Antibody Fv variants against a Spirosomataceae peroxiredoxin

The starting design is an antibody Fv that sits across several helices and neighbouring loops of a peroxiredoxin from Spirosomataceae. All structures and binding outcomes here are computer predictions, not measurements.

Target sequence: MQTKKIEPSSGNGLKSFRPKALQASNTAPDFTILKANGSWQKLPETLENLPYFKLSQLIRLRPLVLSFYSPSWSSYGDIHLELLQKAHKRIKDIGAEILILTNVGPENLSRLTQKYKLSINICYDQNNQIARSFGIFSENYPIWKRTTGISEQVPLPATYIIMPNRLIIHDFVDEDFDNFFSIRELEAFIKVYLRN

Starting design: VH: QVQLVQSGAEVKKPGASVKVSCKGSGYTFTKYLIHWVRQAPGQRLEWIGEIYPGYGLPRYNQKFKGRVTLTVDISASTAYMELSSLRSEDTAVYYCARFRPLPGPDQIWGQGTLVTVSS VL: DVVMTQSPLSLPVTPGEPASISCRSSQSFLQRLNPNGLNWYLQKPGQSPQLLIYGISNRASGVPDRFSGSGSGTDFTLKISRVEAEDVGVYYCMQHELGSSTFGQGTKVEIK

Here is the predicted structure of the unmutated complex.
């Protein structure tokens, strides 16, 4: 559950506008994924030889659980990844996939994957560009700095269910870093929509 | 008032097990990590592991893997550290500490529990 | 495993004078996934450890301005601008990355 409403920042007649996170019923941006930016455990065969592809190409056949992560989240990030690992088989068994977006550059993704023995696709979000398009990152309105001691530029914790037509059917955004997404809720929303 | 209160001192023989408790009060128990740290007499602090009570997800220092078990009882707001196959080298003061999952300005430490392993 | 090495291991001080404690990591923080996972602790005689600095340079709640932390890469420093008698004890650095934490050996600060 979302915690508190975020107050807009203010100054001498100039304002930094608070980004608004995408929500269920919004359409996810059709962002570009550079293949070299990811550690791919399993990628659709039609995409294996492409240097880049769009979100819409990745999710053409199945819903996607898209989850943002940063190792700068410290133990919060560790717990977040462990929950995603626990969810992965269950989500795949009901006909969806998981993709993790992170601010970790591609040269370090293999180390992260090995350390956590990740079985999940994970991809670098260069300059938090995708996070910005989801409204969970703004350099000019750094929400994470209001509740954390994190000095790096990081996305907010966010997990979305995105249908093949890019409709968002579920959102979880945690601006206060004190809650985690629910595996049971992810399953429930996916099952309801796939049952149709 | 936020507190961590640990169980009392223990004397054990080699080969036995010990279970130290750490009761939290004055805060939402499931929102914070519990770390376990020990200190042998005259020695440095040594990290044993951590557990997140909200999901009961422990992580361990590899040195202790196989001998240590971290658990929680949410209804009692209590964390437990059990160390098995005790040796004389395990004689130490054992601390629990409450950490935020994120870097932050506040940590609470228990008073410590002396565990003495002697034949 | 990341090894944290402190120097000096023993630091006799005169009240009112500055003091500096060094902590060196066997692995560069510039090459880590979490570049800021370094804390400093003080353990006063007969007491539990207390947090002084988190995230390299941020003072914990109630910690006086005379304490400051700095550093990057492999080298980190805790400074006390004017040592007071209550500052005696053992100072530890601690690193954290990917669900693993490691303490340095400790630096014992005592009055000359």
């Amino acid at each position: 559950m979302q915690t508190k409403k975020i107050e807009p920042s203010s100054g001498n007649g100039l304002k930094s506008f608070r980004p608004k996170a995408l929500q269920a019923s919004n359409t996810a941006p059709d962002f570009t994924i550079l293949k070299a930016n990811g550690s791919w455990q399993k990628l659709p065969e039609t995409l294996e030889n492409l240097p880049y592809f769009k979100l819409s190409q990745l999710i053409r056949l199945r819903p996607l659980v898209l989850s943002f992560y940063s190792p700068s989240w410290s133990s919060y990030g560790d717990i977040h990844l462990e929950l995603l690992q626990k969810a992965h088989k269950r989500i795949k068994d009901i006909g969806a996939e998981i993709l993790i977006l992170t601010n970790v550059g591609p040269e370090n993704l293999s180390r992260l994957t090995q350390k956590y023995k990740l079985s999940i696709n994970i991809c670098y979000d260069q300059n938090n560009q995708i996070a910005r398009s989801f409204g969970i990152f703004s350099e000019n309105y750094p929400i994470w700095k209001r509740t954390t001691g994190i000095s790096e530029q990081v996305p907010l914790p966010a997990t979305y269910i995105i249908m093949p037509n890019r409709l968002i059917i579920h959102d979880f955004v945690d601006e206060d870093f004190d809650n985690f997404f629910s595996i049971r809720e992810l399953e429930a929303f996916i099952k309801v929509y796939l049952r149709n | 008032q936020v507190q961590l209160v640990q169980s009392g001192a223990e004397v054990k023989k080699p080969g036995a097990s010990v279970k130290v408790s750490c009761k939290g009060s004055g805060y939402t128990f499931t929102k914070y990590l519990i770390h376990w740290v020990r200190q042998a007499p005259g020695q440095r602090l040594e990290w044993i592991g951590e557990i997140y009570p909200g999901y009961g997800l422990p992580r361990y220092n590899q040195k202790f893997k196989g001998r240590v078990t971290l658990t929680v009882d949410i209804s009692a707001s209590t964390a437990y550290m059990e160390l098995s196959s005790l040796r004389s080298e395990d004689t130490a003061v054992y601390y629990c500490a409450r950490f935020r999952p994120l870097p932050g300005p506040d940590q609470i430490w228990g008073q410590g529990t002396l565990v003495t392993v002697s034949s | 495993d990341v090894v944290m090495t402190q120097s000096p291991l023993s630091l006799p001080v005169t009240p009112g004078e500055p003091a500096s404690i060094s902590c060196r990591s066997s692995q560069s923080f510039l090459q880590r996934l979490n570049p800021n996972g370094l804390n400093w602790y003080l353990q006063k005689p007969g007491q539990s450890p207390q947090l002084l600095i988190y995230g390299i340079s941020n003072r914990a709640s109630g910690v006086p301005d005379r304490f400051s932390g700095s550093g990057s890469g492999t080298d980190f420093t805790l400074k006390i601008s004017r040592v007071e008698a209550e500052d005696v004890g053992v100072y530890y650095c601690m690193q954290h990355e990917l669900g693993s934490s490691t303490f340095g050996q400790g630096t014992k600060v005592e009055i000359k």

Numbering is sequential along each chain. Binder residues are marked heavy or light, and all others belong to the target.

In CDR-H3, heavy P101 forms backbone hydrogen bonds with S75 and Y76, heavy P103 does so with G149, and heavy L102 lies among W73, Y76, T148 and F177. Heavy Y52 and heavy Y55 cover a hydrophobic patch made of I79, L83 and F180. CDR-L1 reaches from R111 to E152, while light L98 rests against K115 and Y116. Each mutant is made from and compared with the reference, meaning the best design so far.

1. Heavy L57Y with light L98F comes out far behind in the prediction, so the starting design stays the reference. The leucines lie against E82 and against K115 and Y116, respectively. The mutant cannot be placed reliably, so its contacts are unknown. An aromatic ring may be too bulky at one or both sites, but neither edit can be blamed alone.

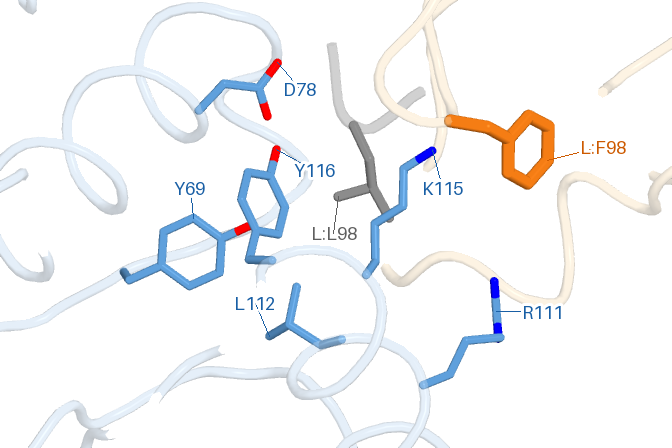
Light L98F is laid onto the earlier design's pose near target Y69, D78, K115 and Y116, with the old side chain gray, the new one orange and target residues blue. These views use one predicted model apiece and draw its polar contacts as dashes; the text goes by what most predictions agree on, which may be fewer bonds.

2. Heavy Y55I is expected to bind about as well as the reference and is not kept. The tyrosine touches I79 and L83, whereas isoleucine reaches only L83. Hydrogen bonds from heavy K31 to N179 and from heavy R100 to the T147 backbone also disappear. A smaller hydrophobic side chain appears adequate here despite those losses.

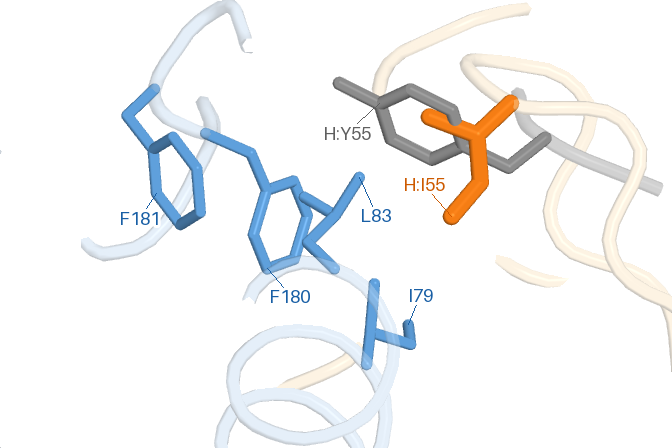
Heavy Y55I is shown with target I79, L83, F180 and F181.

3. Heavy Y52F with heavy F99Y leaves the prediction essentially level, and the reference stands. Heavy F52 covers I79 and F180 just as the tyrosine does, suggesting that the ring supplies the contact. Heavy F99 has no consistent target partner, and its replacement only grazes S75.

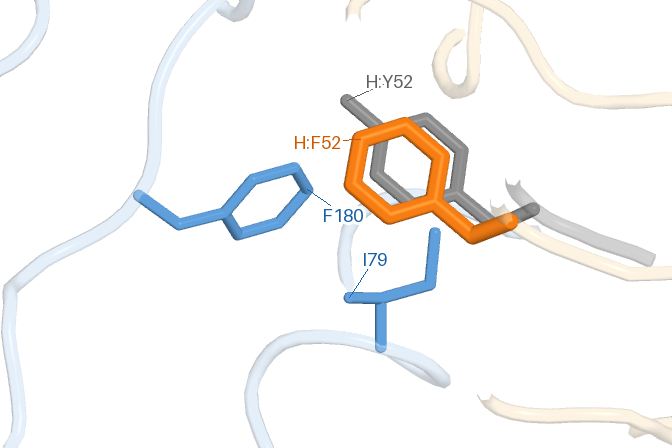
Heavy Y52F is shown beside target I79 and F180.

4. Light P35R comes out ahead in the prediction and becomes the reference. Both residues lie against E152, but arginine adds a hydrogen bond to it through its backbone. Proline has no amide hydrogen and restricts the chain, so a freer backbone may explain the gain. Positive charge could also suit the glutamate, although no salt bridge appears. Elsewhere, heavy E50 gains a hydrogen bond to S75 and heavy L57 reaches L83 and K86, while some packing around S75 and the bond from heavy R100 to T147 are lost.

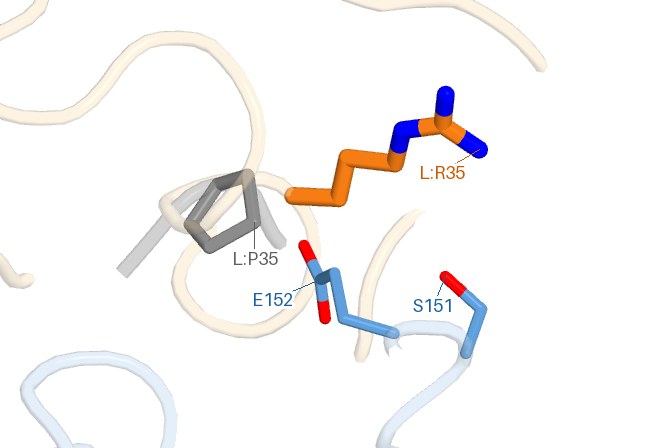
Light P35R is shown near target S151 and E152, with the old binder laid onto the new pose.

5. Heavy P53V with light S100T is expected to be a stronger binder, and both edits are carried forward. Heavy position 53 has no lasting target contact in either form, and light T100 gives up the serine's faint touch on K115. The new contacts arise elsewhere, where heavy L33 regains S75 and light L98 extends to L112. The effect may come through loop shape, and it cannot be assigned to either edit.

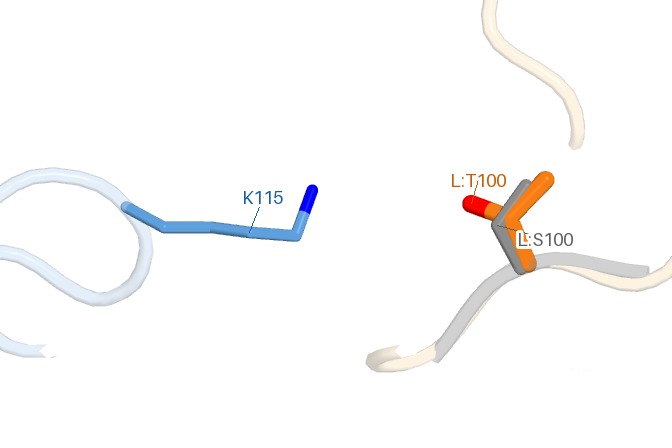
Light S100T is shown beside target K115.

6. Light L33F with light R35P falls behind in the prediction, leaving mutant 5 as the reference. Phenylalanine keeps the leucine's contacts with P71, V104 and N108 and adds R111 and L112, but loses a backbone hydrogen bond to S72. Proline still touches E152, while heavy E50 loses its bond to S75. Undoing the edit from mutant 4 plausibly contributes, though the effect of phenylalanine alone is unknown.

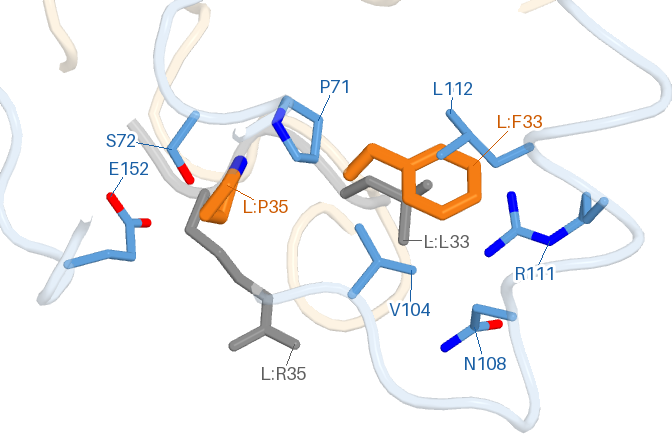
Light L33F and light R35P are shown with target P71, S72, V104, N108, R111, L112 and E152.

7. Heavy L102V gives a stronger predicted binder, which takes over as the reference. Valine stays against Y76, T148 and F177 but no longer reaches W73 or I150. Its neighbours gain contacts: heavy R100 hydrogen-bonds to the D176 backbone, heavy P101 settles against S75, and heavy P103 against G149. A smaller side chain probably lets the whole loop seat more closely.

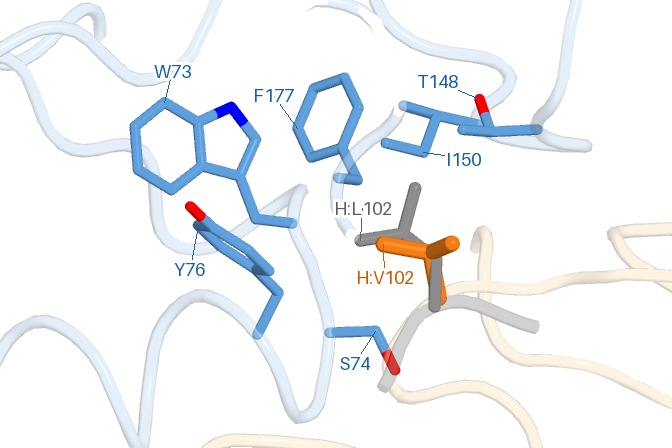
Heavy L102V is shown among target W73, Y76, T148, I150 and F177.

8. Light N34Y makes no clear difference to predicted binding and is set aside. The asparagine lies against E152 and bonds to it through its backbone, whereas tyrosine rests on P71. Light L30 loses L112, and light Q31 loses its backbone bond to N108. The new ring contact may roughly offset these losses.

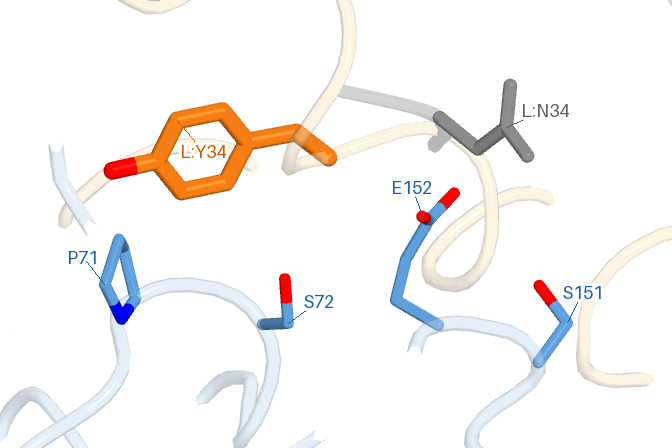
Light N34Y is shown with target P71, S72, S151 and E152.

9. Light L30T with light Q31Y finishes about even in the prediction, and neither edit is retained. Threonine trades the leucine's packing against P71, N108 and L112 for a backbone hydrogen bond to N108. Tyrosine stays against R111, and the backbone bond at that position moves from N108 to R111. Light F29 loses its hold on R111 and K115, while heavy R100 gains a salt bridge with D178. CDR-L1 seems to have several comparable ways of meeting this helix.

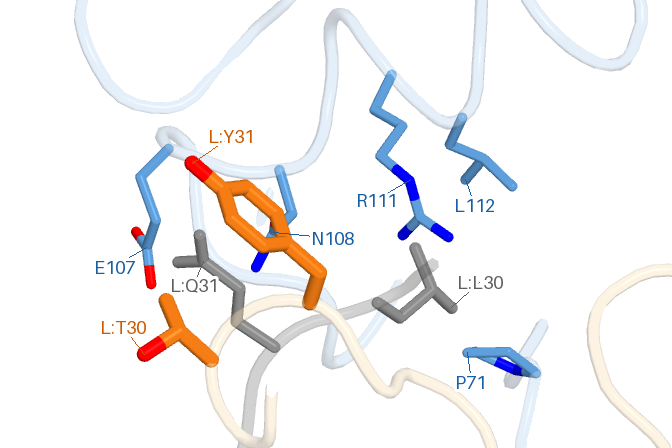
Light L30T and light Q31Y are shown near target P71, N108, R111 and L112.

10. Heavy Y52F, this time alone, is expected to bind much like the reference, which stays in place. Either ring covers I79 and F180. In agreement with mutant 3, the hydroxyl appears dispensable on this nonpolar patch.

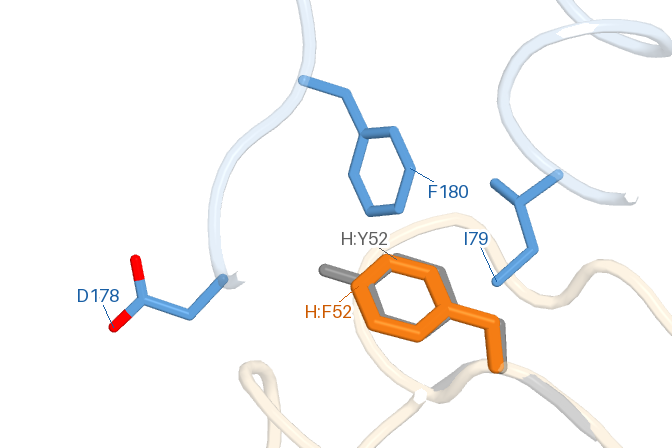
Heavy Y52F is shown with target I79, D178 and F180.

11. Light I56V leaves expected binding about the same and is not adopted. Isoleucine only brushes S151, and valine makes no persistent contact. This CDR-L2 position is probably too peripheral for such a small trim to matter.

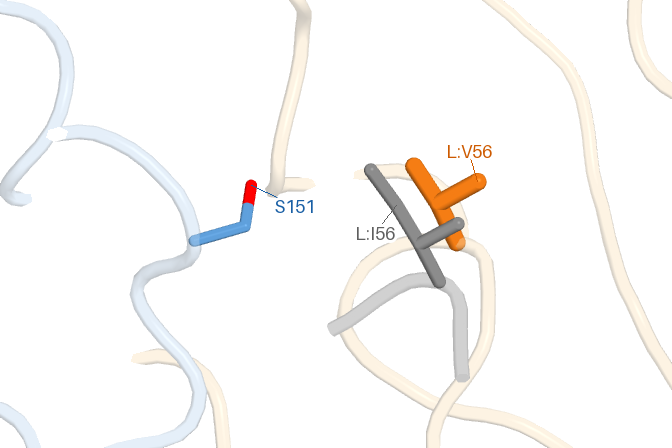
Light I56V is shown beside target S151.

12. With light N34Y and light N36L, the prediction is roughly level and the reference is unchanged. Tyrosine leaves E152 for P71 and V104. Light N36 hydrogen-bonds to the S72 backbone and lies against S72, I150 and S151, whereas leucine merely skims P71. Light R35 picks up a backbone bond to E152, and light F29 gains N108 while losing K115. Rearrangement of the loop may compensate for the missing polar contacts.

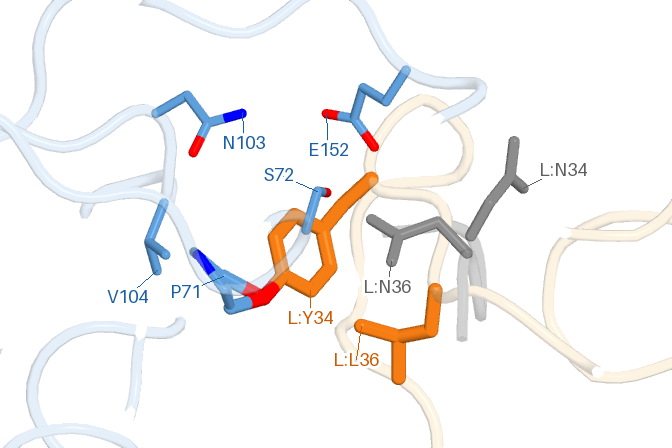
Light N34Y and light N36L are shown near target P71, S72, V104 and E152, with the old binder laid onto the new pose.

13. Heavy V102D comes out neither ahead nor behind in the prediction, so valine stays. Aspartate keeps T148 and F177 but loses Y76. The bond from heavy R100 to D176 and the packing of heavy P101 against S75 also go, while CDR-L1 contacts shift. A charge beside aromatic residues would ordinarily be costly, and the contacts do not clearly explain the tolerance. Since valine and aspartate are both smaller than leucine, size may matter more here than hydrophobicity.

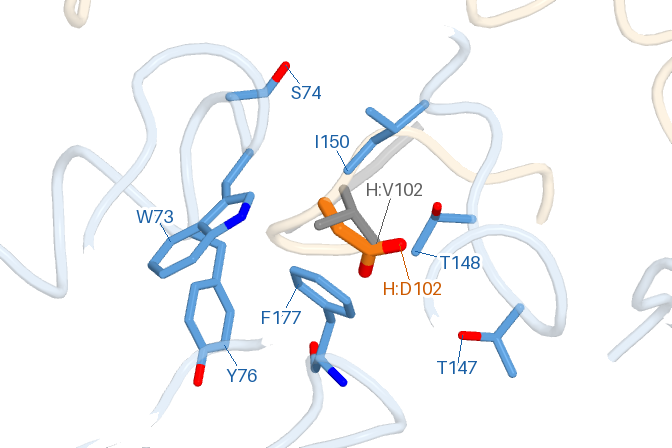
Heavy V102D is shown among target W73, Y76, T147, T148 and F177.

14. Light Q31G is predicted to be on a par with the reference and is not carried forward. Glutamine lies against R111 and makes a backbone hydrogen bond to N108, while glycine hardly reaches N108. Light L30 moves from L112 to V104, and light L98 also loses L112. The glutamine side chain appears to contribute little overall.

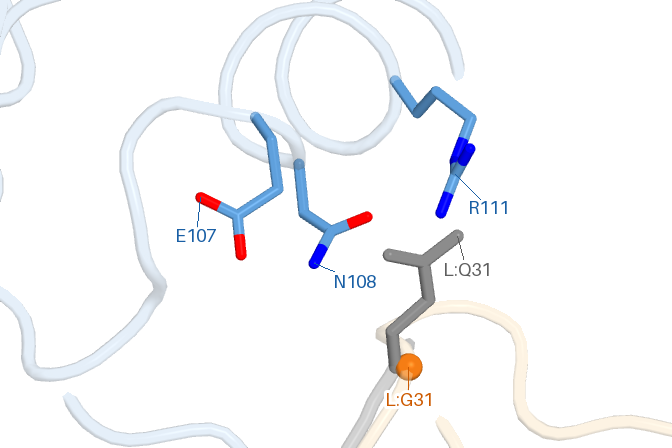
Light Q31G is shown with target E107, N108 and R111.

The best design overall is mutant 7, which carries heavy P53V, heavy L102V, light P35R and light S100T. It comes out far ahead of the starting design in the prediction, and its interface is modelled with confidence.

Final design: VH: QVQLVQSGAEVKKPGASVKVSCKGSGYTFTKYLIHWVRQAPGQRLEWIGEIYVGYGLPRYNQKFKGRVTLTVDISASTAYMELSSLRSEDTAVYYCARFRPVPGPDQIWGQGTLVTVSS VL: DVVMTQSPLSLPVTPGEPASISCRSSQSFLQRLNRNGLNWYLQKPGQSPQLLIYGISNRASGVPDRFSGSGSGTDFTLKISRVEAEDVGVYYCMQHELGTSTFGQGTKVEIK

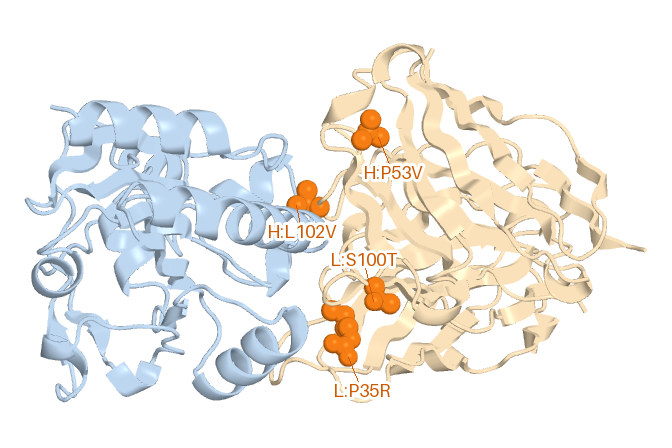
The whole final complex is shown with the target pale blue, the binder pale orange and the side chains that differ from the start as orange spheres.

The predictions favor a binder whose CDR-H3 sits close to the target backbone. Heavy P101 and heavy P103 bond to S75, Y76 and G149, and heavy R100 to T147 and D176, although none of these binder residues is varied. At heavy position 102, a compact side chain is preferred: valine outranks leucine, and aspartate is about level with valine. The patch of I79, L83 and F180 takes hydrophobic cover, with tyrosine or phenylalanine at heavy position 52 and tyrosine or isoleucine at heavy position 55.

On the light chain, the predictions favor arginine over proline at light position 35, possibly for loop shape, since light N34 is the residue holding E152 in the final design. Heavy V53 and light T100 are favored as a pair without directly gripping the target. Light positions 30, 31, 34, 36 and 56 accept the substitutions tried with no clear predicted gain. The combinations to avoid are light F33 with light P35 and, above all, heavy Y57 with light F98, so leucine remains the best-supported choice at heavy position 57 and light positions 33 and 98.